Interviewer: The starting design is a 64-residue minibinder against a DUF192 domain-containing protein from Limimaricola sp.

Starting design: MKKTKQEKAEEVVKILNKERKKRGKLPVVFVGGESKDKDTENKDISDEEFLEQLLKILLENDDE

Target: MGSRVARKPQGGRKRVTRHLAAALAAVLFFCGGAVRADTCSPDRATVQGAFGRAAFHVSVADTPALRRQGLMNVSQMPTMSGMIFLFDPPTHAVFWMHDTLIPLDMLFIDSTGRILRIAANARPMDDTPIDGGEGVRAVVEINGGMSARLGIAPGDLVQHPAFGADAALPCDG

Predicted complex (target, then binder):
Amino acid sequence: MGSRVARKPQGGRKRVTRHLAAALAAVLFFCGGAVRADTCSPDRATVQGAFGRAAFHVSVADTPALRRQGLMNVSQMPTMSGMIFLFDPPTHAVFWMHDTLIPLDMLFIDSTGRILRIAANARPMDDTPIDGGEGVRAVVEINGGMSARLGIAPGDLVQHPAFGADAALPCDG
Amino acid sequence: MKKTKQEKAEEVVKILNKERKKRGKLPVVFVGGESKDKDTENKDISDEEFLEQLLKILLENDDE
């Protein structure tokens, strides 16, 4: 019953598919072999250290106005969420907890993504200046107590696109 | 009620950053929020104590 006309044995299609698909499949198969879904994005900060790895979903504060707003008036934040503050060029960063309603851990990070120091459990509504020190390229703020709970420590590495070519933990790499 | 802690900090940082630039040092950034009237006054520290601690941080880099 004339099914030969509408059947899948379209030689031309197989032919084009074979040489293009083979090259494409080889590339995709090569690139997609057990795809490491761990691609960098601006809204993710991944911390790696002796404890292992932890990925935080972060909002980005990369302008003076965004950095001043920070997490002010935020009444709660998901356990694995935070904010990354970016400074270009690196700076001597000084923070406070003005109008900040939840306790925070502040991770002060150099231009390679290495944590220089941690201000743990910064107290809500506390205007006392918090010294981040020199050479701060980024600050990650997370819920207070999370760094201790996970075992995040100074010297641990943060993966984020902002560290660019200087990253100790490269995005593509 | 003219100058908040944040406004005072920004003035200090501006002056300090002029001098730091002359010495080739990276800027200080005070990451502070927008001030409010009444609630700004109910902190653990006074304006004077705030400035004293801020200046200690920023000026003691030489000796710390």

How does the binder sit?

Designer: Its strand pairs with the backbone of target His92 and Val94, while binder Val29 and Val31 rest against target Phe87. Binder Lys5, Gln6, Phe30 and Phe50 gather around target Trp96, and the second helix covers target Pro129. These structures, and every verdict on binding, come from computation rather than measurement.

Interviewer: What does mutating the binder's glutamate 34 to alanine do?

Designer: Predicted affinity decreases sharply. This loop glutamate only grazes target Met72, His98 and Asp99, yet the candidate has no reliable placement. Such light contacts don't explain the loss.

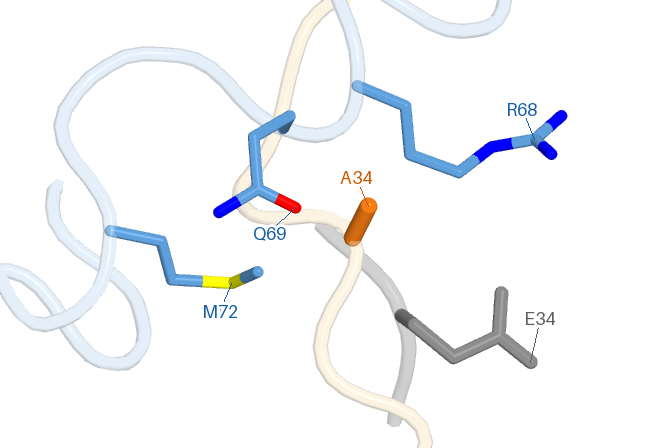
Glutamate 34 to alanine near target Arg68, Gln69 and Met72, with the old side chain gray, the new orange and target residues blue. Here and below, any dashes link polar atoms that lie close in one sampled model; some don't hold up in repeat predictions, and the text doesn't count them.

Interviewer: And glutamine 6 to aspartate, glycine 33 to glutamine and leucine 54 to glutamine?

Designer: That candidate is far less likely to bind, by the model. Originally Gln6 meets target Trp96, Gly33 brushes it, and Leu54 covers target Val94. The binding arrangement becomes uncertain, perhaps through crowding or lost hydrophobic packing.

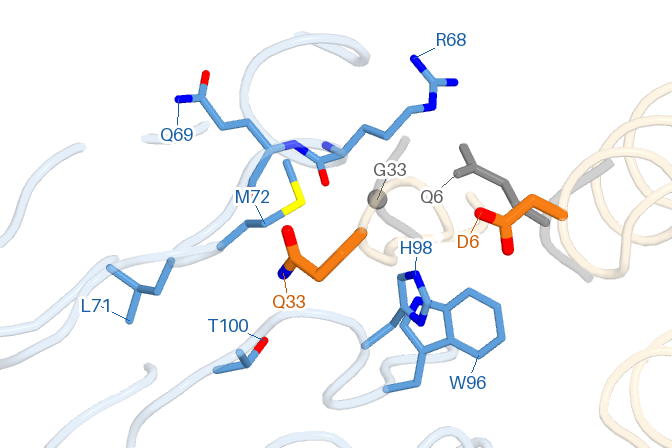
Glycine 33 to glutamine and glutamine 6 to aspartate, near target Arg68, Met72 and Trp96.

Interviewer: What about valine 29 to phenylalanine, in the strand?

Designer: Predicted affinity falls steeply. Valine fits against target Phe87 and Thr91 amid the backbone pairing. No dependable complex emerges with phenylalanine, suggesting the ring is too bulky there.

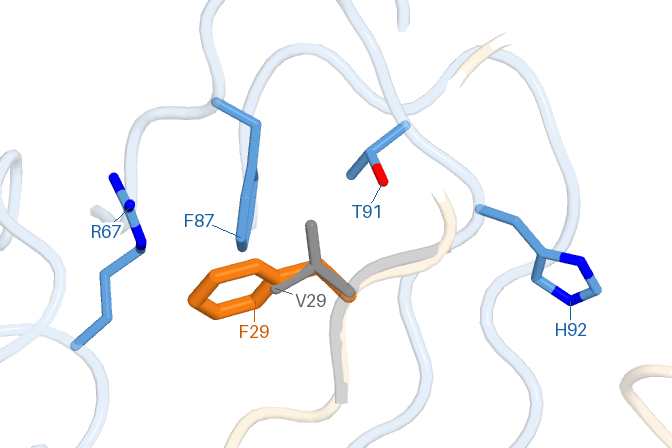
Valine 29 to phenylalanine, beside target Phe87, Thr91 and His92.

Interviewer: Lysine 14 to glutamate, lysine 36 to serine and threonine 40 to lysine?

Designer: Predicted affinity is essentially unchanged. Position 14 makes no lasting contact either way, and loop positions 36 and 40 lose only glancing contacts with target Asp99 and His98. The starting sequence remains the working design.

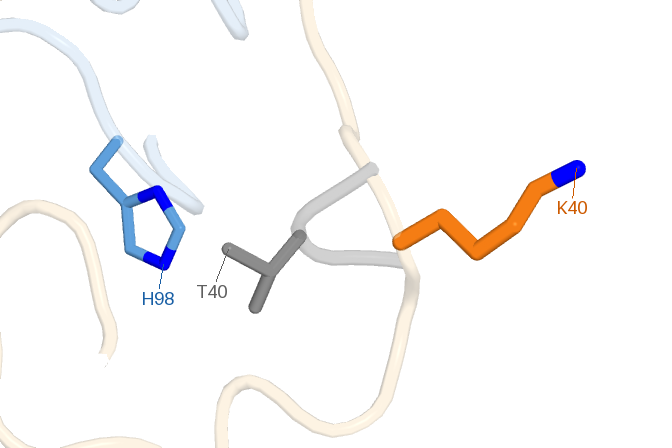
Threonine 40 to lysine, beside target His98.

Interviewer: How about lysine 5 to arginine, lysine 36 to arginine and aspartate 44 to threonine?

Designer: Predicted affinity decreases. Arg5 keeps the contact with target Trp96 and the salt bridge to Asp127, but no longer packs against that aspartate. Position 36 still skims target Asp99. Thr44 rests on target Asp126, removing a like-charge pairing but also a salt bridge to target Arg123. Either lost contact could matter.

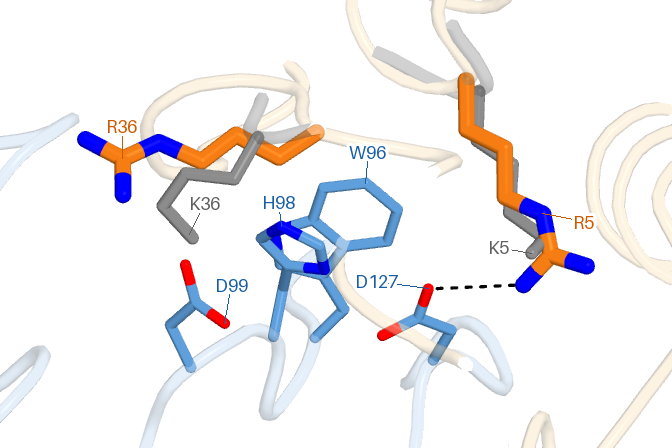
Lysines 5 and 36 to arginine, near target Trp96, Asp99 and Asp127.

Interviewer: Arginine 20 to alanine, glutamate 34 to phenylalanine and isoleucine 57 to methionine?

Designer: By the model, binding is much less likely, and the placement is unsure. Alanine cannot keep Arg20's salt bridge to target Glu134. The other mutations alter the lightly touching loop and the packing on target Pro129 and Asp131, so this candidate doesn't separate the causes.

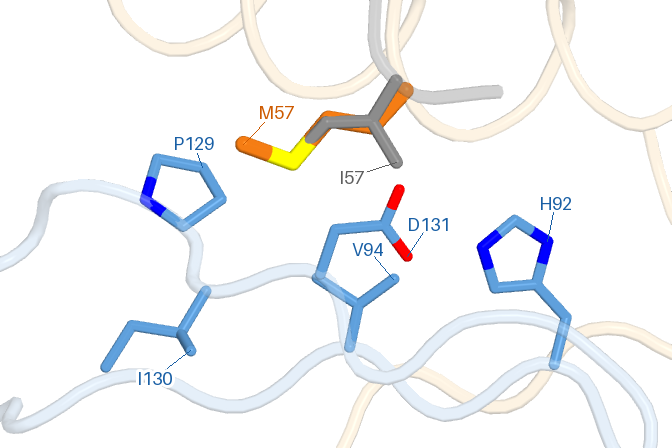
Isoleucine 57 to methionine, near target Val94, Pro129 and Asp131.

Interviewer: What happens with glycine 33 to alanine, lysine 36 to isoleucine and asparagine 61 to histidine?

Designer: Predicted affinity drops heavily, leaving no trustworthy structure. Gly33 and Lys36 have only faint contacts, whereas Asn61 hydrogen-bonds to target His92. Disturbing that bond or restricting the glycine's backbone might be responsible.

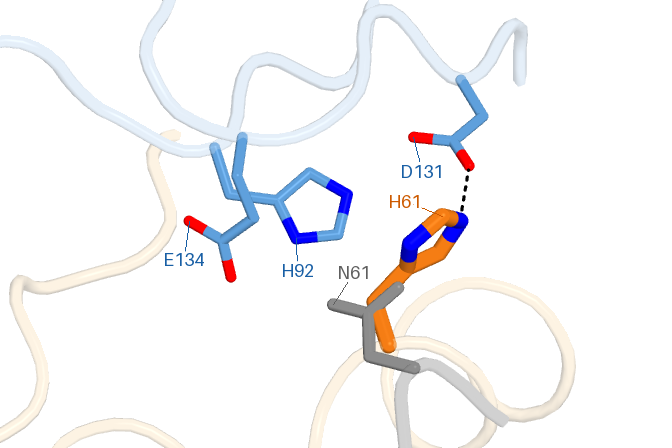
Asparagine 61 to histidine, near target His92, Asp131 and Glu134.

Interviewer: And leucine 54 to methionine, in the second helix?

Designer: It is less likely to bind, by the model. Methionine keeps the contact with target Val94 and adds Pro129, while binder Gly33 gains a backbone hydrogen bond to target Arg68. Those gains don't account for the decline.

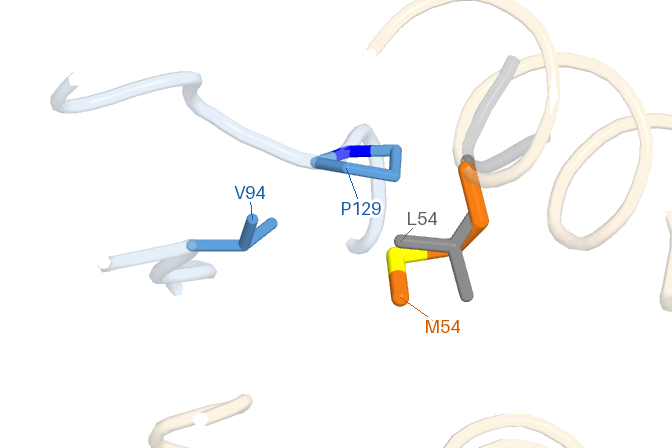
Leucine 54 to methionine, beside target Val94 and Pro129.

Interviewer: Arginine 20 to lysine, proline 27 to histidine and leucine 58 to valine?

Designer: Predicted affinity decreases greatly, with no clear docking. In the working design, Arg20 pairs with target Glu134, Pro27 lies on target Pro89, and Leu58 grazes target His92 and Val94. Proline may also brace its backbone for bonding to target Thr91 and His92, but its role isn't isolated.

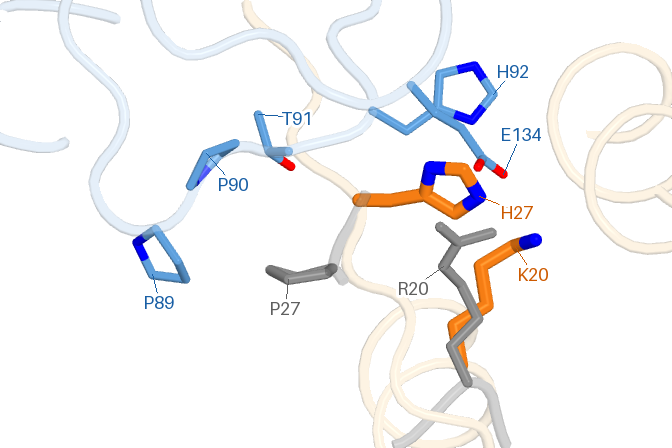
Proline 27 to histidine and arginine 20 to lysine, near target Pro89, His92 and Glu134.

Interviewer: What does isoleucine 57 to methionine do alone?

Designer: It makes binding far less likely, by the model. Isoleucine sits against target Pro129 and Asp131, and methionine gives no convincing fit. That surface may need a compact, branched shape as well as hydrophobicity.

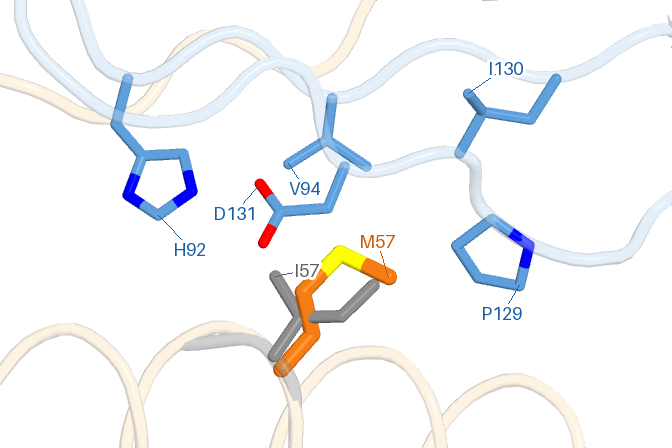
Isoleucine 57 to methionine, beside target Pro129, Ile130 and Asp131.

Interviewer: Arginine 20 to glycine, in the first helix?

Designer: Predicted affinity decreases. The salt bridge to target Glu134 disappears, and a new backbone bond from binder Gly33 to target Arg68 apparently doesn't compensate.

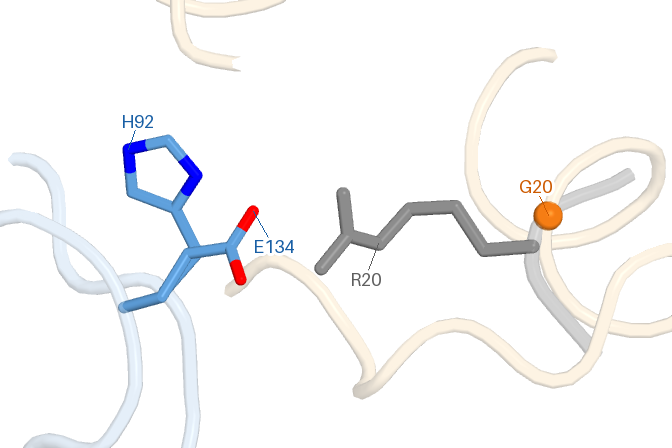
Arginine 20 to glycine, near target His92 and Glu134.

Interviewer: And arginine 20 to serine?

Designer: Here predicted affinity falls sharply, and the binder has no assured position. Serine also lacks the charge to pair with target Glu134, though the contacts don't show why it fares worse than glycine.

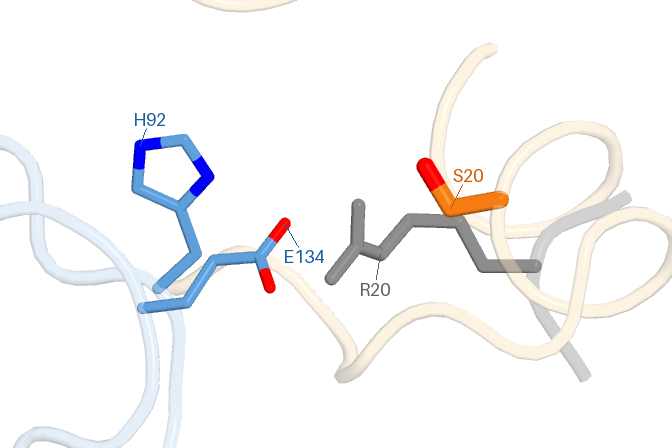
Arginine 20 to serine, near target His92 and Glu134.

Interviewer: Glutamate 34 to methionine?

Designer: The model makes this candidate much less likely to bind and cannot place it reliably. As with alanine, the faint original contacts with target Met72, His98 and Asp99 explain little. Every replacement here removes a negative charge, which may matter.

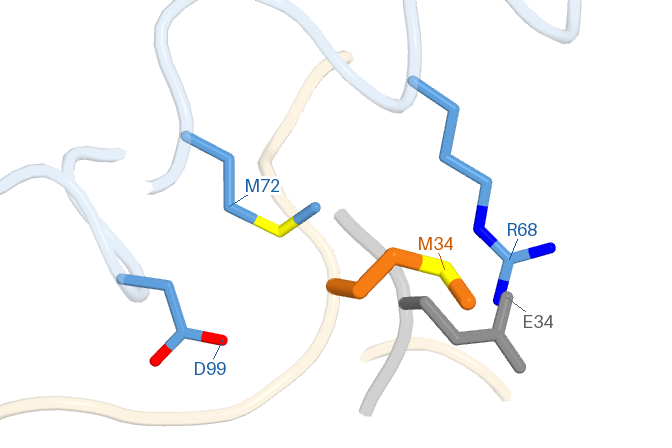
Glutamate 34 to methionine, near target Arg68, Met72 and Asp99.

Interviewer: What about leucine 26 to asparagine, in the loop before the strand?

Designer: Predicted affinity increases. Asparagine preserves leucine's packing against target Pro89 and Pro90 and adds a hydrogen bond to the Pro90 backbone. Its amide can donate to a carbonyl, which leucine's side chain cannot, and that probably explains the gain. This becomes the working design.

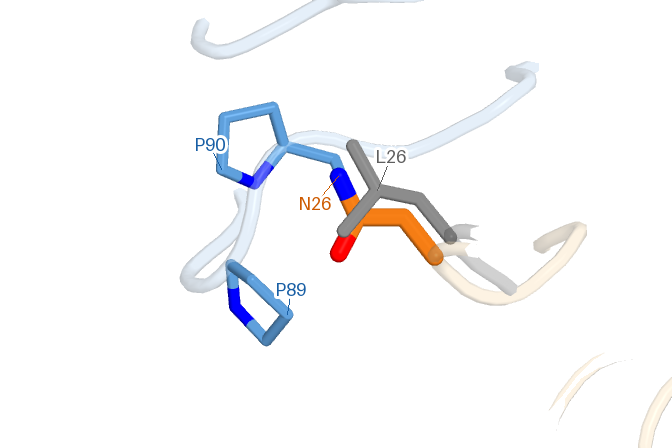
Leucine 26 to asparagine, beside target Pro89 and Pro90.

Interviewer: From there, phenylalanine 30 to leucine, serine 35 to leucine and aspartate 62 to threonine?

Designer: Binding becomes far less likely, by the model, with no credible arrangement. Phe30 lies against target Val94 and Trp96, Ser35 hydrogen-bonds to target Asp99, and Asp62 has no stable partner. Losing the ring or the hydroxyl are both plausible causes.

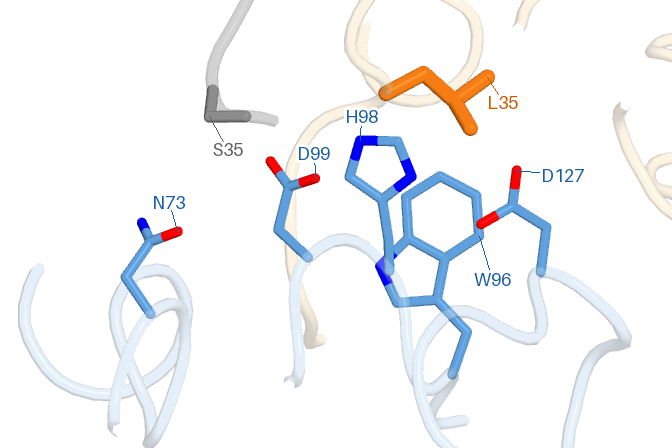
Serine 35 to leucine, overlaid on the working design's pose, near target Trp96, His98 and Asp99.

Interviewer: Valine 29 to glutamine?

Designer: Predicted affinity goes down. Glutamine retains the backbone bonds and the packing on target Phe87 and Thr91. Elsewhere, binder Gly33 and Asn61 gain hydrogen bonds, while binder Asp44 approaches the like-charged target Asp126. Together with phenylalanine, this suggests the site prefers a small, strand-favoring hydrophobic residue.

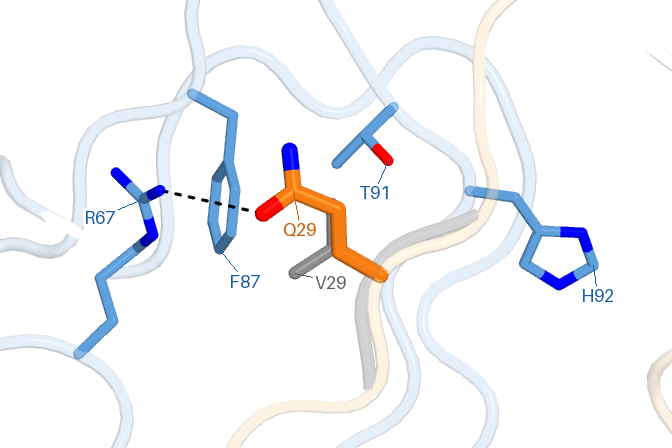
Valine 29 to glutamine, beside target Phe87, Thr91 and His92.

Interviewer: Glutamine 6 to phenylalanine, aspartate 44 to asparagine and glutamate 60 to lysine?

Designer: This candidate is more likely to bind, by the model, and becomes the working design. Phe6 keeps the contact with target Trp96 and adds Arg68, both good partners for an aromatic ring. Asp44 has no persistent contact in the preceding design, whereas neutral Asn44 hydrogen-bonds to target Asp126 and the Asp127 backbone, plausibly suiting that acidic loop. Position 60 stays unengaged.

Binder Gly33 and Asn42 also gain hydrogen bonds to target Arg68 and His98, respectively, while binder Ile45 leaves target Thr128. No single mutation can take the credit.

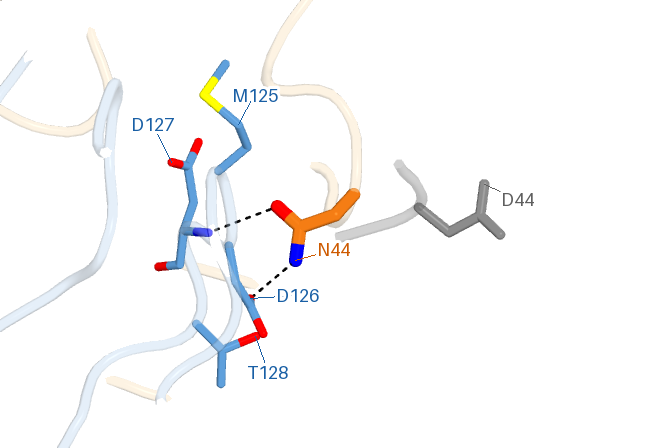
Aspartate 44 to asparagine, beside target Asp126, Asp127 and Thr128.

Interviewer: And leucine 54 to arginine?

Designer: Predicted affinity decreases steeply, and the complex becomes uncertain. Leucine now rests on target Pro129, a nonpolar surface that probably accommodates a long, charged side chain poorly. Methionine's decline suggests shape matters too.

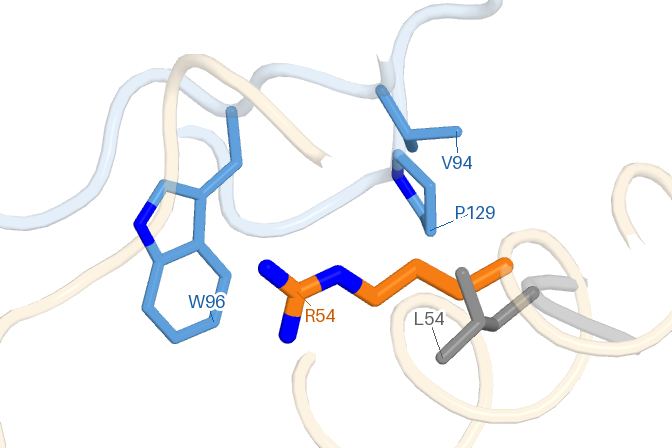
Leucine 54 to arginine, overlaid on the working design's pose, near target Val94, Trp96 and Pro129.

Interviewer: Which design comes out best?

Designer: The one carrying leucine 26 to asparagine, glutamine 6 to phenylalanine, aspartate 44 to asparagine and glutamate 60 to lysine. Its interface is confidently modelled, and its predicted affinity is far above the starting design's.

Its sequence: MKKTKFEKAEEVVKILNKERKKRGKNPVVFVGGESKDKDTENKNISDEEFLEQLLKILLKNDDE

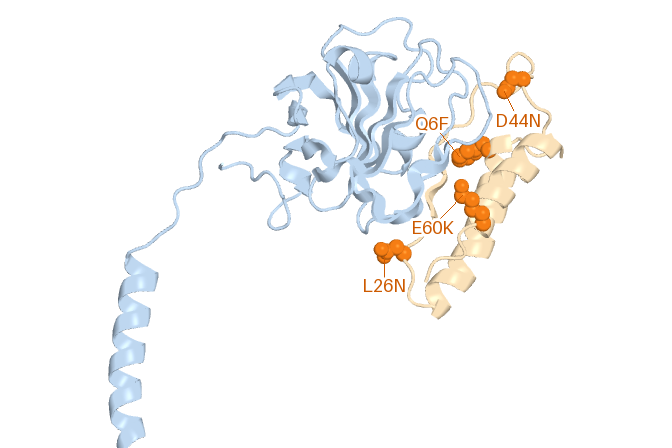
The whole final complex, with the target pale blue, the binder pale orange and the mutated side chains as orange spheres.

Interviewer: So what does this target want from a binder?

Designer: The predictions favor a strand paired with target His92 and Val94, with valines at binder positions 29 and 31 against target Phe87. They favor aromatic residues at 6, 30 and 50 around target Trp96, and branched hydrophobic residues at 54 and 57 over target Pro129, although positions 31 and 50 are never varied.

Around that core, they favor binder Lys5 and Arg20 opposite target Asp127 and Glu134, and neutral hydrogen-bonding side chains at 26 and 44, with the clearest evidence for 26. They argue against enlarging Val29, replacing Arg20 or Glu34, and putting long, flexible side chains at 54 or 57.